Target, a ricin B lectin domain-containing protein from Longimycelium tulufanense: MAAAFALLPTSGASAASPEPMVAKRYVQNVEYRQVMDVEAGRTTKGTPIYGWNLHFGQNQQFKLLSYPDGSTVFKGVQSNLCVDVKGGEQARMGAPLVLQDCDRDATQHWRQQAGLIPGSVVFRNEHFHNACLTQPARSSRLVIEDCSFGDQTQEWYVR

Starting design, a 64-residue minibinder: MNPFANFSSDEEREQFYLEQMLALMEELDELTEDPDLEDSPEAQAIREEGRKFYKAYRSGYKRP

Predicted complex (target, then binder):
């Protein structure tokens, strides 16, 4: 998968993705084939993040912004806000995801890892131990859950 | 004309919707294998067609 190769460190041109070169992506769950969705197209902090049927609205488009430490944030195209864990550092496993101001807090930073399904990616939260971006049910809020390799509810295509 | 008006069940109607949307995503994927085309007029047209199908699909009920 070309995307997985692109995640490896390279001796390289850019330490951060320039704004014009960061593509708008759909983040599709392998298990449900639904995509990451900002509830009702709202653009305010605290708005829930869902897995939802694709409709190509801007509230289903995200820029995956890379940082020099290798972490990634999901920045909503419509909102210009970032996907973060509700409750921040005080949250616990099972916490749902919401929009928040984009910042350097590790709770909105994710480590990409190749999933078991070819072409898929697992997103590990940088703050919570062994916590992965998960769609636990069809048309549900996204949450963090214990990472389980090969669990398709935690595997994603970036399309 | 609403392409979703004449299904005999909600399940068949939703399945048709999902199949159409996934086909558009595959078309978009093929086009955007070239990163220079990700914001091209062609990519936008595919996304617009998807939004059109969504609007037709939503006809007759609403989502908050």
């Amino acid at each position: 998968m070309a995307a997985a190769f692109a995640l490896l460190p390279t001796s390289g041109a850019s330490a951060a993705s320039p704004e014009p070169m960061v593509a708008k992506r759909y983040v599709q769950n392998v298990e449900y084939r639904q995509v990451m969705d900002v509830e009702a197209g709202r653009t305010t902090k605290g708005t829930p993040i869902y897995g939802w049927n694709l409709h190509f609205g801007q509230n289903q488009q995200f820029k995956l912004l890379s940082y020099p430490d290798g972490s990634t944030v999901f920045k909503g195209v419509q909102s210009n806000l970032c996907v973060d864990v509700k409750g921040g550092e005080q949250a616990r496993m099972g916490a749902p995801l919401v929009l928040q101001d984009c910042d350097r807090d590790a709770t909105q930073h994710w480590r990409q890892q190749a999933g078991l399904i070819p072409g898929s990616v697992v997103f590990r939260n940088e703050h919570f131990h062994n916590a992965c971006l998960t769609q636990p049910a069809r048309s549900s809020r996204l949450v963090i859950e214990d990472c389980s390799f090969g669990d398709q509810t935690q595997e994603w295509y970036v399309r | 004309m609403n392409p979703f008006a004449n299904f005999s069940s909600d399940e068949e109607r939703e399945q048709f919707y999902l199949e159409q949307m996934l086909a558009l995503m595959e078309e978009l994927d093929e086009l955007t294998e070239d990163p220079d085309l990700e914001d091209s007029p062609e990519a936008q047209a595919i996304r617009e067609e998807g939004r059109k199908f969504y609007k037709a699909y939503r006809s007759g009920y609403k989502r908050p």

The site combined a target loop, Asn53 through Phe56, with strands carrying Ala23, Tyr26 and Arg159. The binder's first helix laid Met21, Leu24, Met25 and Leu28 across this surface, flanked by polar contacts from its Glu14, Tyr17 and Asp29. Its second helix contributed Arg47, Arg51 and Tyr54, and the connecting loop reached target Ala23. Every structure described here, and every gain, loss or lack of effect, was computed rather than measured. Each mutant was built on and compared with the incumbent, the best design up to that point.

Glutamine in place of Leu24, in the binder's first helix, was disfavored by the calculation. Both side chains lay against target Phe56, and the mutant added a contact between binder Leu22 and target Arg33. A polar amide was probably a poorer partner for the aromatic ring than leucine, since it must shed water to sit there.

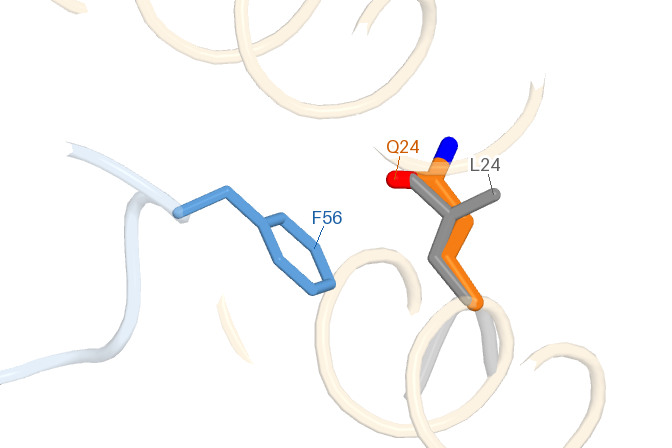
Glutamine in place of binder Leu24 beside target Phe56, with the old side chain gray, the new one orange and the target blue. Only one of the repeated predictions is pictured each time, with dashes for its possible hydrogen bonds; the text counts only contacts that most of the models share.

Isoleucine in place of Leu24, together with asparagine in place of Asp29 on the same helix, ranked far lower. The original residues had supplied a contact with target Phe56 and a salt bridge to target Arg159. The mutant could not be placed reliably on the target, so its contacts were unknown. Branching close to the helix backbone or loss of the charge might have hurt, but the two were not separated.

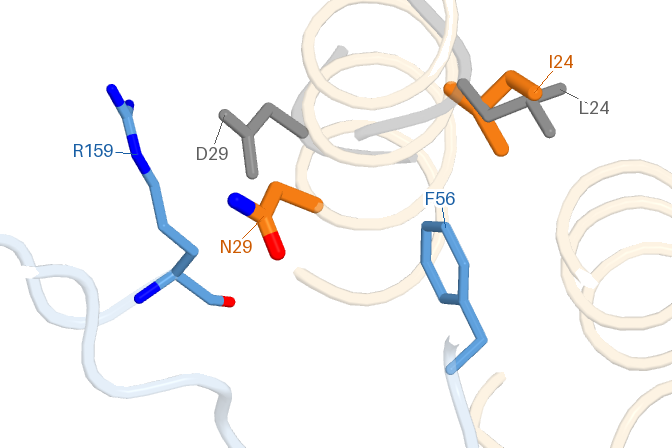
Isoleucine in place of binder Leu24 and asparagine in place of Asp29, with target Phe56 and Arg159.

Glutamine in place of Gly50, in the second helix, was strongly disfavored. The glycine had only grazed target His55 and Phe56, and the mutant gave no trustworthy bound arrangement. Having no side chain here may have let the helix approach the target loop, leaving too little room for glutamine.

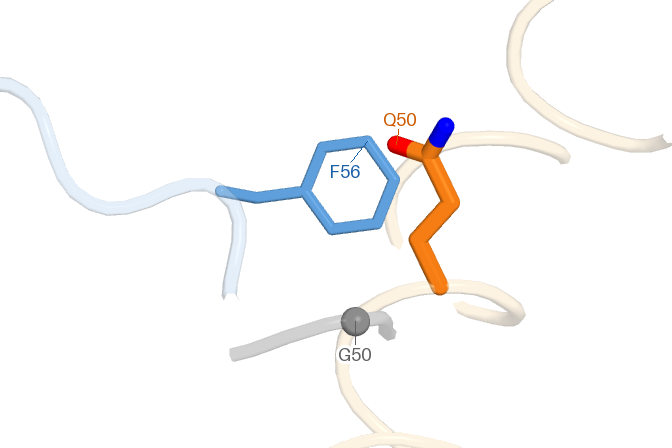
Glutamine in place of binder Gly50, with target Phe56.

A first-helix mutant with valine in place of Met25 and threonine in place of Glu26 ranked lower. Methionine had touched target Tyr26, Leu54 and Arg159, whereas valine met Tyr26 and Phe56. Threonine hydrogen-bonded to target Arg159, which the glutamate had scarcely reached, and binder Glu14 gained a salt bridge to target Arg138. Valine's shorter reach, or the modest helix propensity of both new residues, may have outweighed those additions. The starting design remained the incumbent.

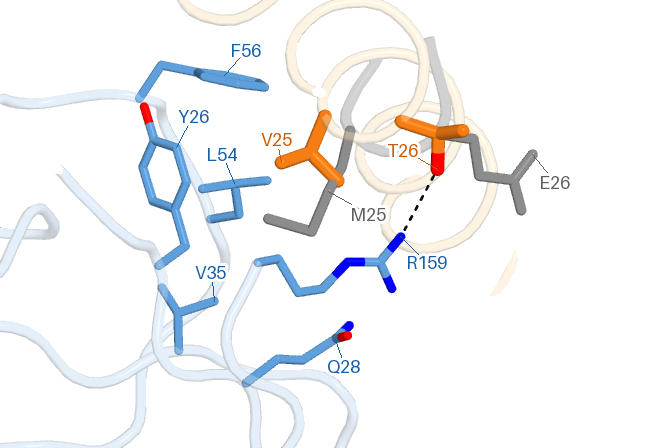
Valine in place of binder Met25 and threonine in place of Glu26, with target residues including Tyr26, Leu54, Phe56 and Arg159.

Asparagine in place of Pro35, in the connecting loop, was favored by the calculation and gave a new incumbent. Proline had made no lasting contact with the target, while asparagine formed a hydrogen bond to target Arg25. The benefit could have come from that bond, or from freeing the loop backbone from the proline ring.

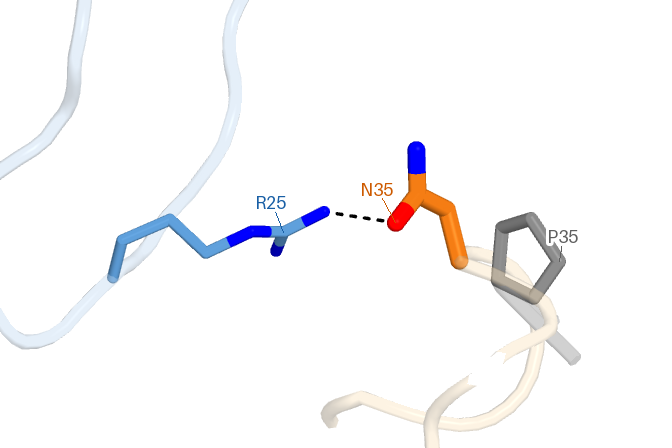
Asparagine in place of binder Pro35, with target Arg25.

With isoleucine in place of Leu22, in the first helix, the design ranked lower and was set aside. Either residue rested against target Arg33, but two interactions present in the incumbent disappeared: the salt bridge from binder Glu26 to target Arg159, and the hydrogen bond from binder Glu38 to the backbone of target Lys24. Moving the side-chain branch may have shifted how the binder sat.

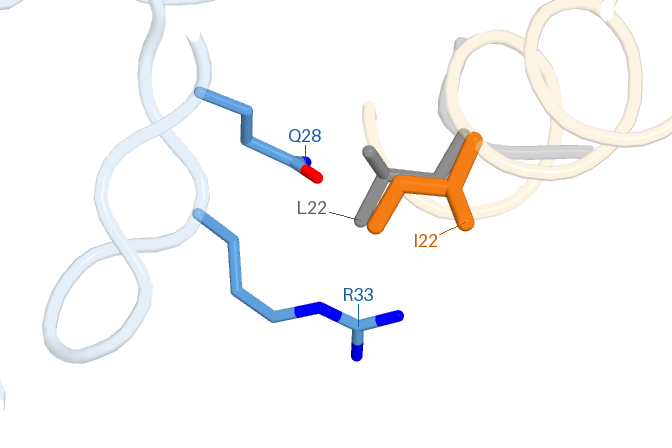
Isoleucine in place of binder Leu22, with target Gln28 and Arg33.

Leucine in place of Met25, in the first helix, ranked higher and was carried forward. Leucine kept the contacts with target Tyr26, Leu54 and Arg159 and added Phe56, while binder Leu28 regained its contact with target Tyr26. Unlike the earlier valine, leucine spanned the whole patch. It is also less flexible than methionine and well suited to a helix, which plausibly gave a better fit.

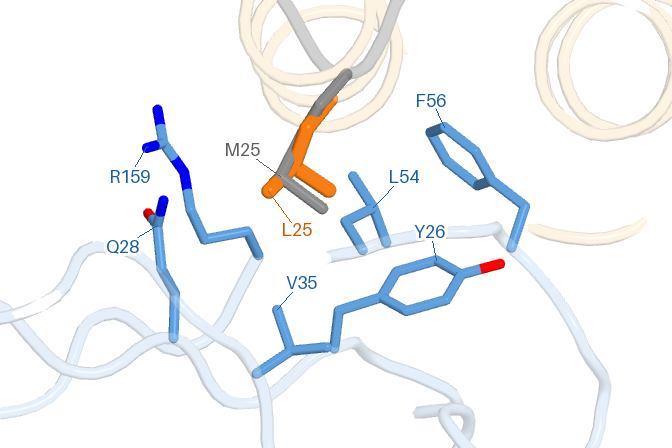
Leucine in place of binder Met25, with target residues including Tyr26, Leu54, Phe56 and Arg159.

Asparagine in place of Met21, one helical turn earlier, was disfavored and not kept. Methionine had stretched across target Leu54, His55 and Phe56. Asparagine retained Phe56 and hydrogen-bonded to the Leu54 backbone, but binder Leu28 lost target Tyr26 and binder Asn35 lost its bond to target Arg25. The new hydrogen bond apparently could not repay the loss of broad nonpolar coverage.

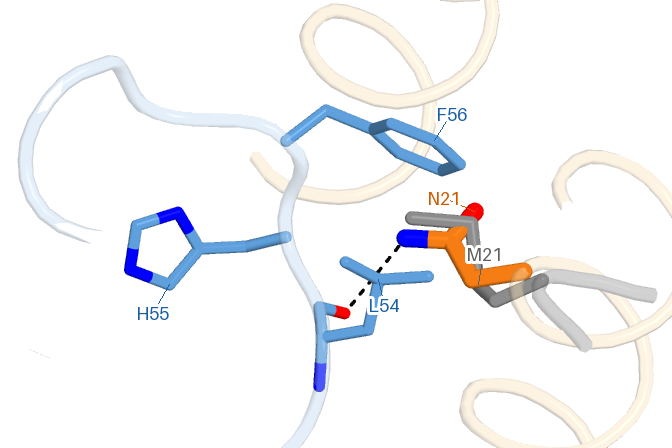
Asparagine in place of binder Met21, with target Leu54, His55 and Phe56.

Glutamate in place of Asp29 in the first helix, combined with tryptophan in place of Glu38 in the loop, ranked higher, and both entered the incumbent. Binder Glu29 preserved the packing and salt bridge with target Arg159. The old Glu38 had touched target Ala23 and Lys24, bonded to the Lys24 backbone and paired with Arg25. Tryptophan instead lay across target Lys24, Arg25, Tyr26 and Gln61, with a hydrogen bond to Gln61.

Nearby, binder Asn35 exchanged its bond to target Arg25 for one to the Lys24 backbone and came against Ala23, and binder Leu28 reached target Phe56. A broad indole ring suits aromatic neighbors and the hydrocarbon stems of lysine and arginine, so it offered a plausible explanation. Neither mutation was tested alone, however, and the credit belonged to the pair.

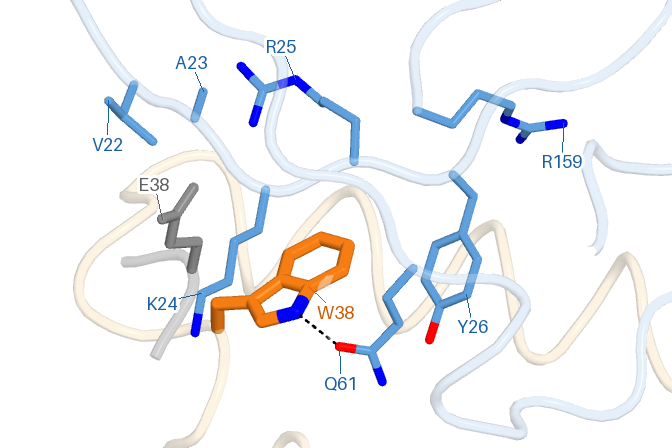
Tryptophan in place of binder Glu38, with target residues including Lys24, Arg25, Tyr26 and Gln61.

Aspartate in place of Glu26 in the first helix, with leucine in place of Tyr61 in the second, left the ranking about level, and neither was retained. Aspartate formed a salt bridge with target Arg159, which the incumbent's Glu26 only brushed. Binder position 61 had no persistent target contact with either side chain.

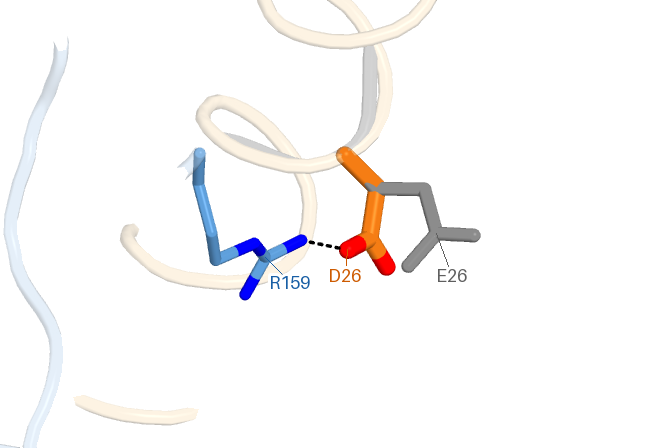
Aspartate in place of binder Glu26 in the double mutant, with target Arg159.

Aspartate in place of Glu26 on its own was also neutral, so the incumbent stood. The same salt bridge appeared, making it unlikely that the mutation at position 61 had masked a benefit. Target Arg159 was already paired with binder Glu29, and another acidic partner may have had little to add.

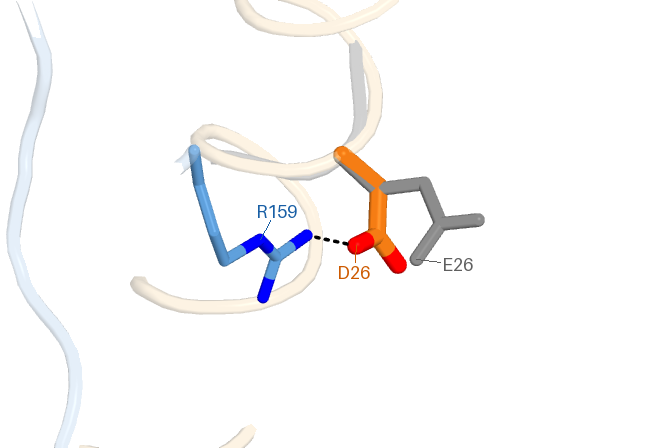
Aspartate in place of binder Glu26 as a single mutation, with target Arg159.

Asparagine in place of Gln44, in the second helix, ranked about the same and was not adopted. Neither amide engaged the target consistently, so shortening the side chain had no evident bearing on the interface.

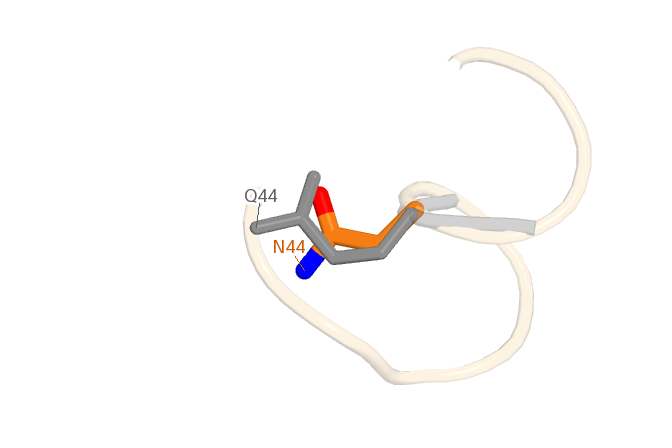
Asparagine in place of binder Gln44, with no target residue near enough to be drawn.

Methionine in place of Leu24, in the first helix, was neither favored nor disfavored, and leucine stayed. Both lay against target Phe56. Set beside the earlier glutamine, which was tried on a different incumbent, this suggested that nonpolar character mattered here and that more than one shape could serve.

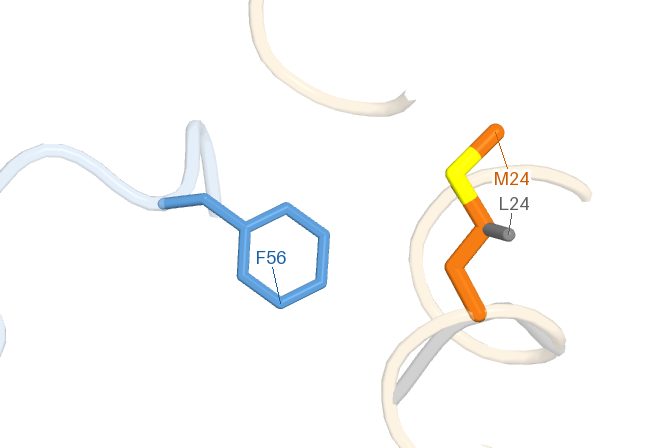
Methionine in place of binder Leu24, with target Phe56.

Glutamine in place of Glu29, in the first helix, made no appreciable difference, and glutamate was kept. Glutamine still leaned on target Arg159 and replaced the salt bridge with a hydrogen bond. A formal charge therefore seemed dispensable in this background, which cautioned against blaming charge loss alone for the earlier double mutant containing Asn29.

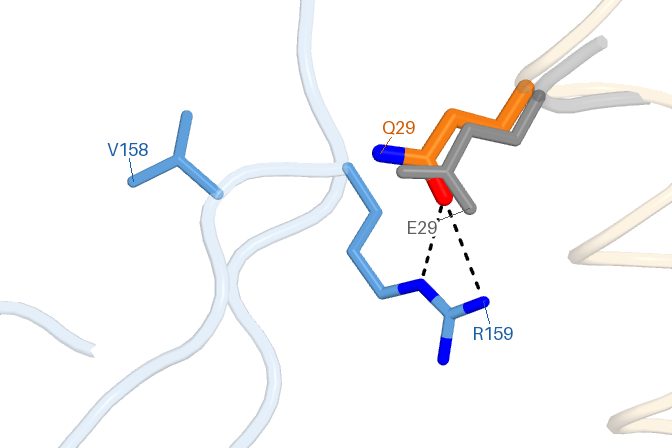
Glutamine in place of binder Glu29, with target Val158 and Arg159.

Glutamates in place of both Arg58 and Ser59, in the second helix, ranked roughly level with the incumbent and were not carried forward. Neither position held a contact with the target before or after. The shift toward negative charge presumably fell too far from the interface to matter.

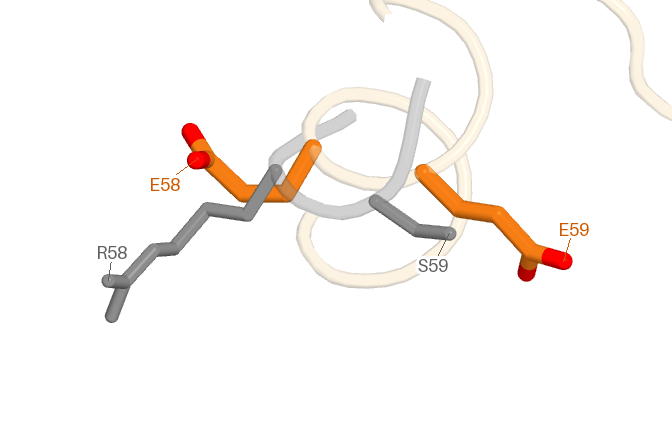
Glutamates in place of binder Arg58 and Ser59, with no target residue close enough to be shown.

Glutamate in place of Asp39, in the connecting loop, was neutral in the calculation and left the incumbent unchanged. Aspartate had formed a salt bridge with target Lys24, whereas glutamate only skimmed target Lys24 and Gln61. That bridge seemed to contribute little, perhaps because water competes well for charged groups at the edge of an interface.

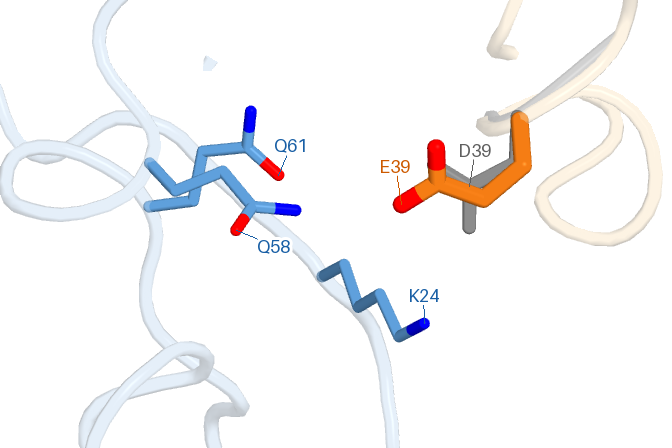
Glutamate in place of binder Asp39, with target Lys24, Gln58 and Gln61.

The best design overall carried asparagine in place of Pro35, leucine in place of Met25, glutamate in place of Asp29 and tryptophan in place of Glu38. It ranked far higher than the starting design, and its interface was predicted with confidence.

Final design: MNPFANFSSDEEREQFYLEQMLALLEELEELTEDNDLWDSPEAQAIREEGRKFYKAYRSGYKRP

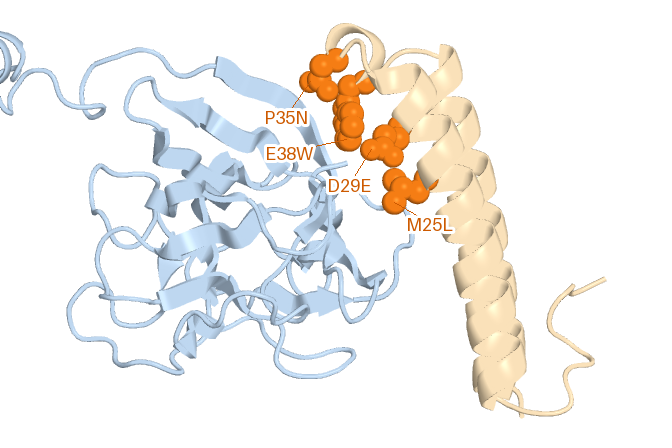
The whole final complex, with the target pale blue, the binder pale orange and the side chains that differ from the start as orange spheres.

On this target, the predictions favored a nonpolar helical face covering target Tyr26, Leu54, His55 and Phe56. On the binder, that meant methionine at position 21, leucine or methionine at 24 and leucine at 25, supported by Leu28, with Leu22 against target Arg33. In the binder loop, they favored a hydrogen-bonding asparagine at 35 and, as a pair with Glu29, a large aromatic tryptophan at 38 over target Lys24 through Tyr26 and Gln61. Either glutamate or glutamine at binder position 29 served target Arg159. Binder Glu14, Tyr17, Arg47, Arg51 and Tyr54 made the same contacts in the starting and final designs, although, like Leu28, they were never mutated and their importance was untested.

The predictions argued against polar amides at binder positions 21 and 24, and for keeping glycine at 50, where glutamine was the only alternative tried. Every mutant that put isoleucine, valine or threonine into the first helix ranked lower, though only isoleucine at 22 was tested alone. Gaining or losing a peripheral salt bridge often changed little, so the calculation appeared to favor well-fitted nonpolar coverage over additional charge pairs.